Interviewer: The target is the UPF0102 protein A3D77_06570 from Candidatus Gottesmanbacteria.

Target sequence: MNSPLLPHNLNLGSIGEEIASSYLQKKGFHIIDKNFRIRGGEIDLIGIWGKILIFIEVKTRIGDTFGPPEEAIDKRKLYHVTKSAEYYKLLHPHLPDTMRIDAVCISLKNDLTLEYINHYENVTG

Starting nanobody, numbered sequentially along the chain: QVQLQESGGGLVQAGGSLRLSCAVSGISSSIDVAYWYRQAPGKQRELVAIIFGSGRRGYADSAKGRFTISRDNTKNTVYLQMDNLKPEDTAVYYCNAFDFISSYWGQGTQVTVSS

Here is the predicted structure of the unmutated complex.
């Protein structure tokens, strides 16, 4: 049972981020940044919806091993995303003060075609 | 209903070129993600190329440098330009596209590369 071969120059994370970005843009999000990194954390996608600054965690899985969405959303990871989001806002004070962390969960079949995509708003509460 | 139709396959000598087309009809919005796959006799279907809504592209190692995926959103058509073809490229080539609701396959087009 071998994992599917990924395209040259693409890993599963980047495939998921491309799919999530296109999906969110169709929902009316304006994606303004990707792969923001600081020591101790990173944010996969950053966007604006109306007057809300939204930080997005993207989770991508291949095959039949995808668990419930709550299991894909790690509280330890969300803590680090929250800290990275606070720092991002500090660096960009002109962006909206209302902030939110969302998750996008993507399940791909073994041939990398889409099985499903789910968007979970405000996963930190 | 959404339909995908591949065309452009055929018999070609090694070193030659072919351009495959995948025309998408019945779709209510533009194509977001599109793929080309191939399956040779006795082998598993393998990804050849992918193109995202952003225009970013990815290629299997066997295709890189020889094949180019592209799209024309005004015609809802995805292309695979195949250059410097080799006998090992002989396969049925399939396109796949999805619109975040469903994924759609074509029926395939045969490419045969003679030595």
């Amino acid at each position: 049972m071998n994992s599917p071969l990924l395209p040259h120059n693409l890993n599963l994370g980047s495939i998921g981020e491309e799919i999530a970005s296109s999906y969110l843009q169709k929902k009316g999000f304006h994606i303004i940044d990707k792969n923001f990194r600081i020591r101790g954390g990173e944010i996969d996608l950053i966007g604006i919806w109306g007057k809300i600054l939204i930080f997005i965690e993207v989770k991508t899985r291949i095959g039949d091993t995808f668990g419930p969405p709550e299991e894909a959303i790690d509280k330890r990871k969300l803590y680090h995303v929250t800290k990275s989001a606070e720092y991002y806002k500090l660096l960009h004070p002109h962006l909206p003060d209302t902030m939110r962390i969302d998750a996008v969960c993507i399940s791909l079949k073994n041939d990398l075609t889409l099985e499903y995509i789910n968007h979970y708003e405000n996963v930190t509460g | 209903q959404v339909q995908l139709q591949e065309s452009g396959g055929g018999l070609v000598q090694a070193g030659g070129s072919l351009r495959l087309s995948c025309a998408v009809s019945g779709i209510s919005s533009s194509i977001d993600v599109a793929y080309w796959y191939r399956q040779a006799p006795g082998k598993q279907r393998e990804l050849v190329a992918i193109i995202f809504g952003s225009g970013r592209r990815g290629y299997a190692d066997s295709a890189k440098g020889r094949f180019t995926i592209s799209r024309d959103n005004t015609k809802n058509t995805v292309y695979l330009q195949m250059d410097n073809l080799k006998p090992e490229d002989t396969a049925v080539y399939y396109c796949n596209a999805f619109d975040f609701i469903s994924s759609y396959w074509g029926q395939g087009t045969q490419v045969t590369v003679s030595s």

Designer: All structures and binding effects here are model predictions, not experimental measurements.

Interviewer: What happens with Tyr35 to Leu, in the binder's CDR1?

Designer: Predicted binding is greatly reduced. Tyr35 hydrogen-bonds to the backbone of target Leu112 and rests against that residue and Thr113. With leucine, the model cannot place the binder reliably. Leucine is shorter and has neither ring nor hydroxyl, so it probably cannot serve this loop in the same way. The starting sequence remains the working design.

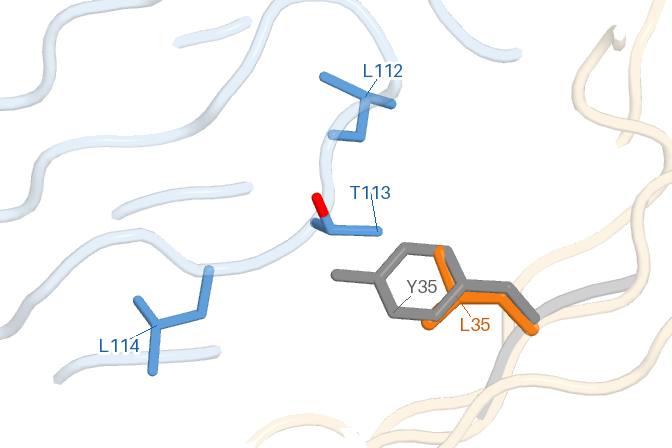
Tyr35 to Leu near target Leu112, Thr113 and Leu114, with the old side chain gray, the new one orange and target residues blue. Throughout, dashed lines are the polar contacts of just the one model drawn; some don't hold up in repeat predictions, and the text doesn't count them.

Interviewer: How does Ser103 to His, in CDR3, fare?

Designer: Predicted affinity is much higher, and this becomes the working design. Serine only grazes target Thr113, whereas histidine lies against it and hydrogen-bonds to the backbone of Leu114. A larger polar side chain seems to bridge a gap here. Other contacts shift too: binder Tyr35 and Tyr37 stop packing against target Thr113, while binder Arg57 and Tyr59 gain backbone hydrogen bonds to target Asn9.

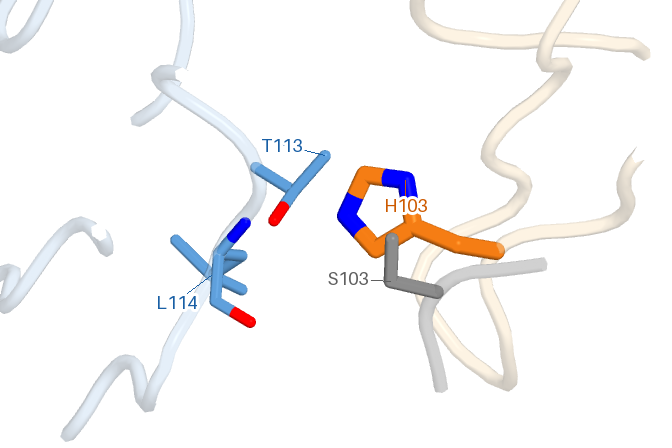
Ser103 to His, with target Thr113 and Leu114.

Interviewer: And its neighbor, Ser102 to Thr?

Designer: That variant underperforms in silico, so serine stays. Neither residue makes lasting contact with the target, though binder Phe100 loses its packing against target Ile19. Threonine's branched side chain might alter the shape of CDR3, but direct contacts don't explain the result.

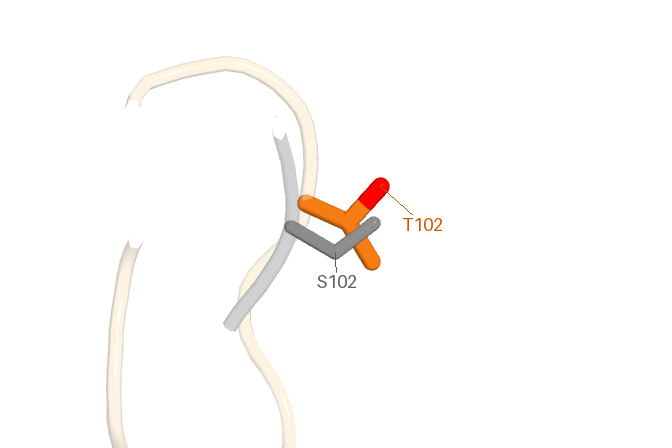
Ser102 to Thr, with no target residue close enough to be drawn.

Interviewer: What about Arg56 to Lys in CDR2, together with Asp99 to Arg in CDR3?

Designer: The pair is far inferior by the score and is dropped. Lys56 still lies against target Leu10 and Glu18, but lacks arginine's salt bridge to Glu18. At binder position 99, a backbone hydrogen bond to target Lys26 gives way to a positive charge close to that lysine. Repulsion is a plausible cost, although the two mutations cannot be weighed separately.

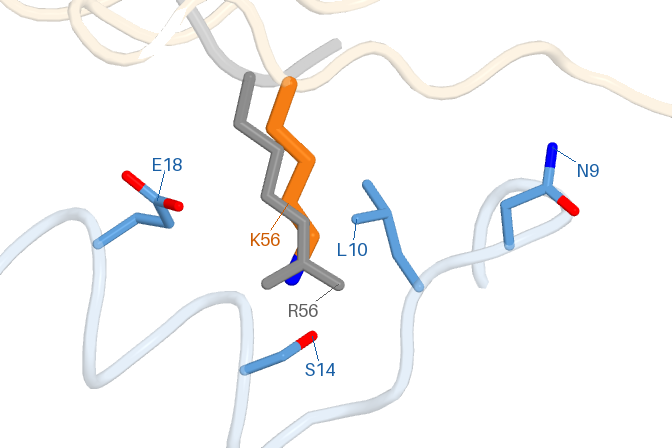
Arg56 to Lys, with target Asn9, Leu10, Ser14 and Glu18.

Interviewer: Suppose the only mutation is Asp99 to Leu.

Designer: Predicted binding is essentially unchanged, and the working design keeps aspartate. Leucine loses the backbone hydrogen bond and just brushes target Lys26, while binder Phe100 picks up target Lys27. The salt bridge from binder Arg56 to target Glu18 also disappears. Neither that bridge nor an acid at position 99 looks indispensable.

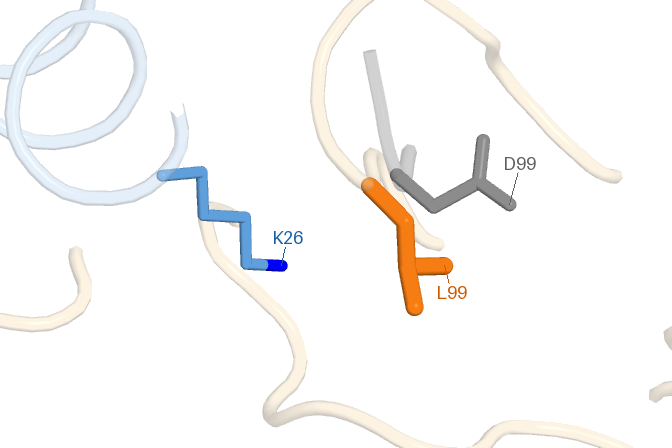
Asp99 to Leu, with target Lys26.

Interviewer: What does Tyr59 to Phe do in CDR2?

Designer: The two are about level by the score, so tyrosine stays. This residue hydrogen-bonds to target His8 and Asn9 through its own backbone, and phenylalanine keeps both bonds. That probably explains why removing the hydroxyl matters so little.

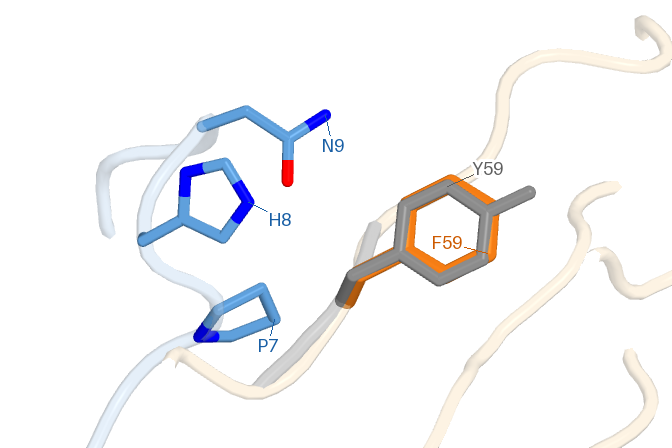
Tyr59 to Phe, with target Pro7, His8 and Asn9.

Interviewer: And Ser54 to His, in the same loop?

Designer: Predicted affinity is much lower, and the mutation is discarded. Serine hydrogen-bonds to Glu18 on the target's helix. Histidine instead touches and hydrogen-bonds to target Ser21, and binder Phe100 loses its packing against target Lys26. A small hydroxyl appears to fit beside the glutamate in a way that a bulky ring cannot.

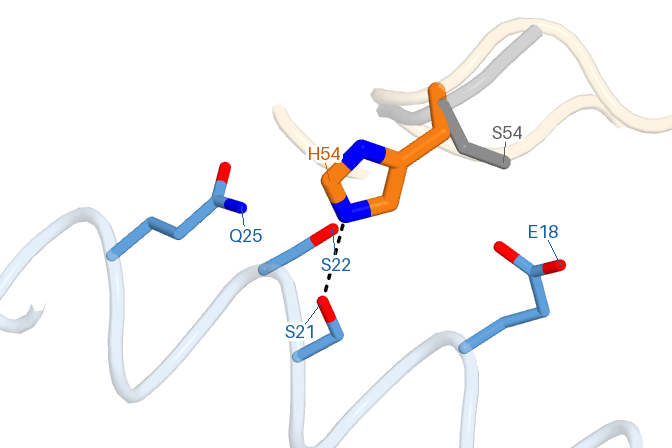
Ser54 to His, with target Glu18, Ser21, Ser22 and Gln25.

Interviewer: How about Asp32 to Glu in CDR1, combined with Arg56 to Ser?

Designer: This variant underperforms badly in silico and is set aside. Glu32 still touches target Lys26 but loses aspartate's salt bridge, so keeping the charge does not guarantee keeping the geometry. Ser56 hydrogen-bonds to target Glu18, but gives up arginine's salt bridge and its packing against Leu10 and Glu18. Either mutation, or both, could be responsible.

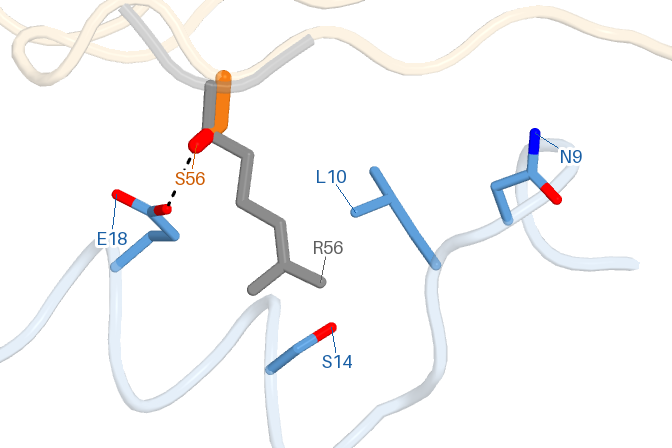
Arg56 to Ser, with target Asn9, Leu10, Ser14 and Glu18.

Interviewer: What comes of Gly53 to Glu in CDR2, with Ile101 to Pro in CDR3?

Designer: Predicted binding is improved, and both mutations enter the working design alongside His103. Their own contacts explain little. Glycine skims target Ser22, glutamate skims Ser22 and Gln25, and neither residue at position 101 has a steady partner. Elsewhere, binder Asp32 gains a hydrogen bond and packing with target Ser22, and binder Tyr35 regains target Thr113. The Arg56 salt bridge and two backbone bonds to target Asn9 are lost. Proline may stiffen CDR3, but neither mutation can claim the credit alone.

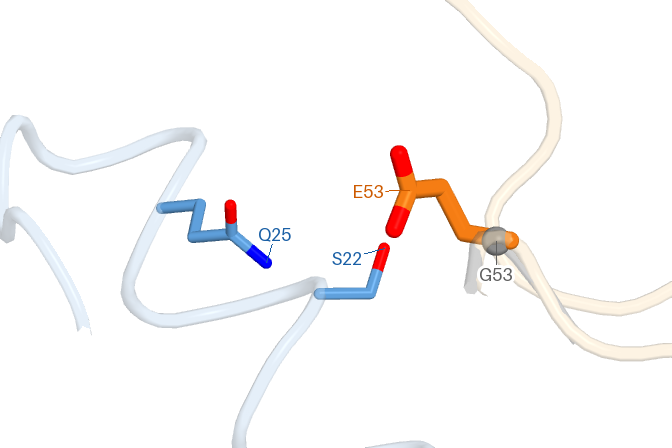
Gly53 to Glu, with target Ser22 and Gln25.

Interviewer: What if His103 to Asn is applied to that design?

Designer: Predicted affinity is lower, so histidine stays. Asparagine keeps the contact with target Thr113 and the hydrogen bond to the Leu114 backbone, but lacks the packing against Leu114 that histidine now has. Taken with the serine result, this suggests that the position benefits from a ring's surface as well as a hydrogen bond.

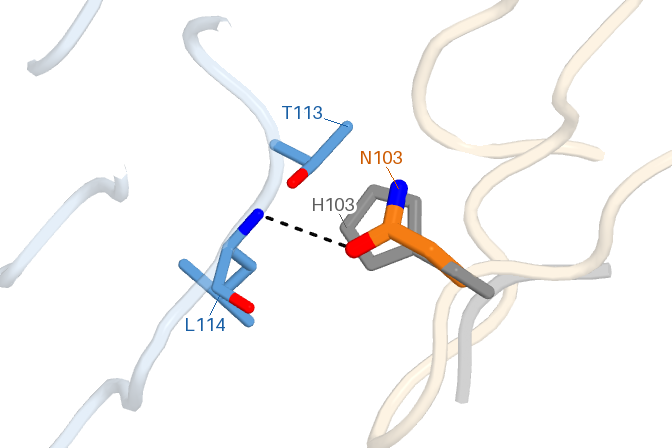
His103 to Asn, with target Thr113 and Leu114.

Interviewer: And Phe52 to Met in CDR2, plus Asp99 to Trp?

Designer: Together they reduce predicted binding sharply, and neither is kept. Methionine touches the same target residues as phenylalanine, Leu10, Ile15 and Glu18, though a flexible chain may fill the space less well. Asp99 has a salt bridge to target Lys26 in the current working design, while tryptophan hardly reaches that lysine. Binder Ser30 and Asp32 each lose a contact with it too. Since leucine was tolerated at 99 earlier, bulk or the change at 52 may matter more than the lost charge.

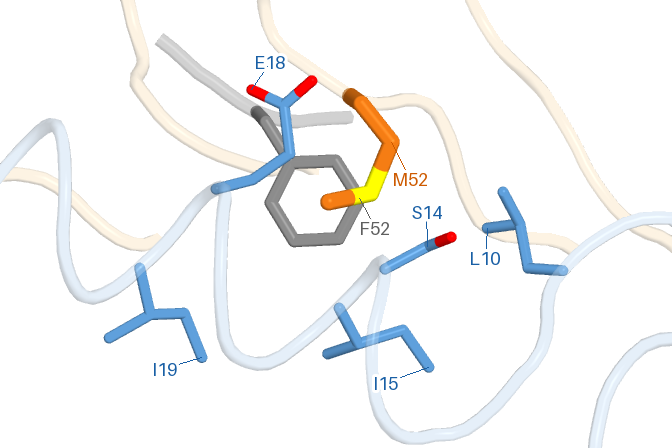
Phe52 to Met, with target Leu10, Ser14, Ile15, Glu18 and Ile19.

Interviewer: How does Ile50 to Val, also in CDR2, compare?

Designer: It is inferior by the score, and isoleucine is retained. Isoleucine sits against target Pro7, while valine, one carbon smaller, makes only glancing contact with Pro7 and Leu10. The framework's Lys64 also loses its hydrogen bond to target His8. The extra reach probably helps seat this target loop.

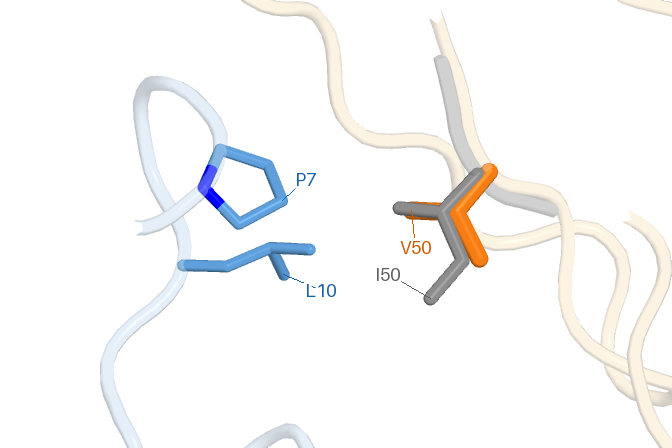
Ile50 to Val, with target Pro7 and Leu10.

Interviewer: What about Ser30 to Asp in CDR1?

Designer: Predicted affinity stays about the same, and the working design keeps serine. Both residues hydrogen-bond to target Lys26 through their backbone. The added negative charge forms no salt bridge, which may be why it brings no gain.

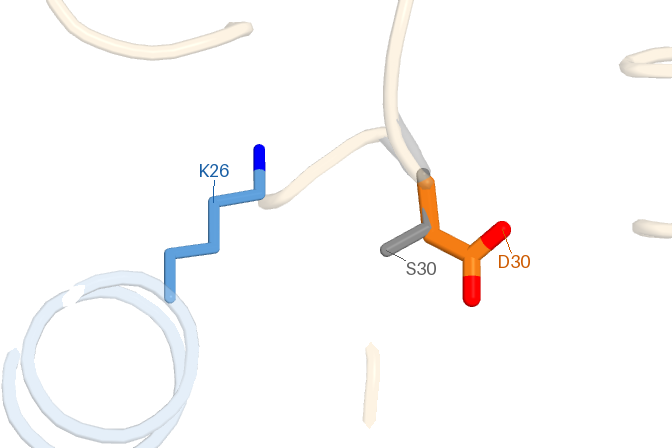
Ser30 to Asp, with target Lys26.

Interviewer: And Tyr35 to Arg?

Designer: It heavily underperforms in silico and is rejected. As with leucine, no reliable bound arrangement emerges to replace tyrosine's contacts with target Leu112 and Thr113. Arginine has length and hydrogen-bond donors, but those apparently do not substitute for a rigid, neutral ring with a hydroxyl at its tip.

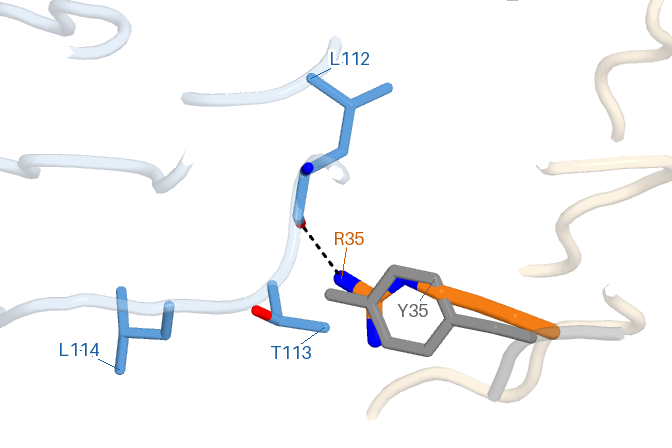
Tyr35 to Arg, with target Leu112, Thr113 and Leu114.

Interviewer: What happens with Asp32 to Phe, along with Gly58 to Leu in CDR2?

Designer: Predicted affinity is far lower, so the working design stands. Asp32 hydrogen-bonds to target Ser22, forms a salt bridge with Lys26 and nestles against both. Phenylalanine holds no stable contact at all. Gly58 lightly touches target Pro7, His8 and Leu10, whereas leucine meets Ile15. Binder Ile50 also loses its packing against target Pro7, and binder Tyr35 against target Leu112. Lost polar contacts and added bulk could both contribute.

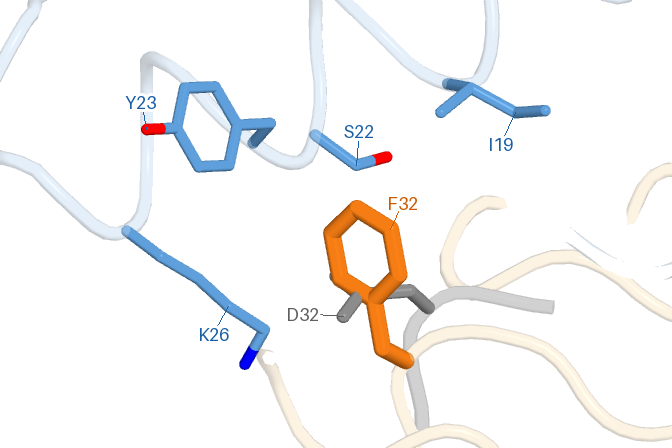
Asp32 to Phe, with target Ile19, Ser22, Tyr23 and Lys26.

Interviewer: And Tyr35 to Met, with Phe98 to Tyr in CDR3?

Designer: Predicted binding is reduced, and the pair is not adopted. Methionine loses tyrosine's hydrogen bond and packing, leaving only a faint contact with target Leu112. Tyr98 keeps phenylalanine's packing against target Leu114 and adds a hydrogen bond to its backbone, but binder His103 loses its own bond to that backbone, so this may be just an exchange. Binder Phe100 also shifts from target Ile117 toward Ile19, Ser22 and Leu114. The other results at position 35 make methionine a suspect, without isolating it.

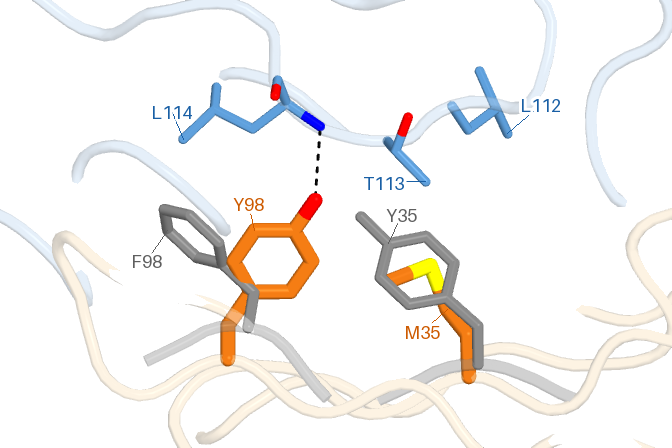
Tyr35 to Met and Phe98 to Tyr, with target Leu112, Thr113 and Leu114.

Interviewer: Which design is best overall?

Designer: The one carrying Ser103 to His, Gly53 to Glu and Ile101 to Pro. It is far superior to the start by the score, and its interface is predicted with confidence.

Its sequence is: QVQLQESGGGLVQAGGSLRLSCAVSGISSSIDVAYWYRQAPGKQRELVAIIFESGRRGYADSAKGRFTISRDNTKNTVYLQMDNLKPEDTAVYYCNAFDFPSHYWGQGTQVTVSS

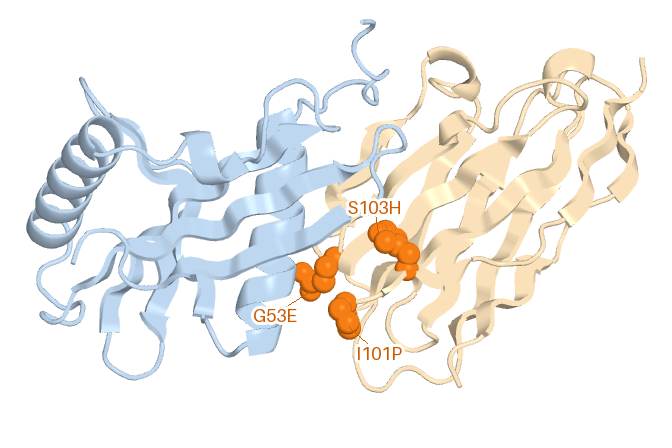
The whole final complex, with the target pale blue, the binder pale orange and side chains that differ from the start as orange spheres.

Interviewer: So what does this target want from a binder?

Designer: At the target's loop from Asp111 to Leu114, the predictions favor side chains that both pack and hydrogen-bond to the backbone. Binder Tyr35 and His103 have the clearest support, with Tyr37 and Phe98 contacting the same loop.

Along the target's helix, they favor a small hydroxyl at binder position 54 for Glu18. Binder Asp32 pairs with target Ser22 and Lys26, while binder Phe52 and Arg56 cover target Leu10 and Glu18, though these three were only changed in pairs of mutations. Binder Phe100 supplies a ring against target Tyr23 and Ile117, and position 50 prefers isoleucine's reach toward target Pro7.

Binder positions 30 and 59, which bond through their backbone, tolerate the substitutions tried. Glu53 and Pro101 are favored as a pair. The predictions argue against replacing Tyr35, enlarging Ser54, shrinking Ile50 or His103, putting threonine at 102 and, more tentatively, placing positive charge beside target Lys26.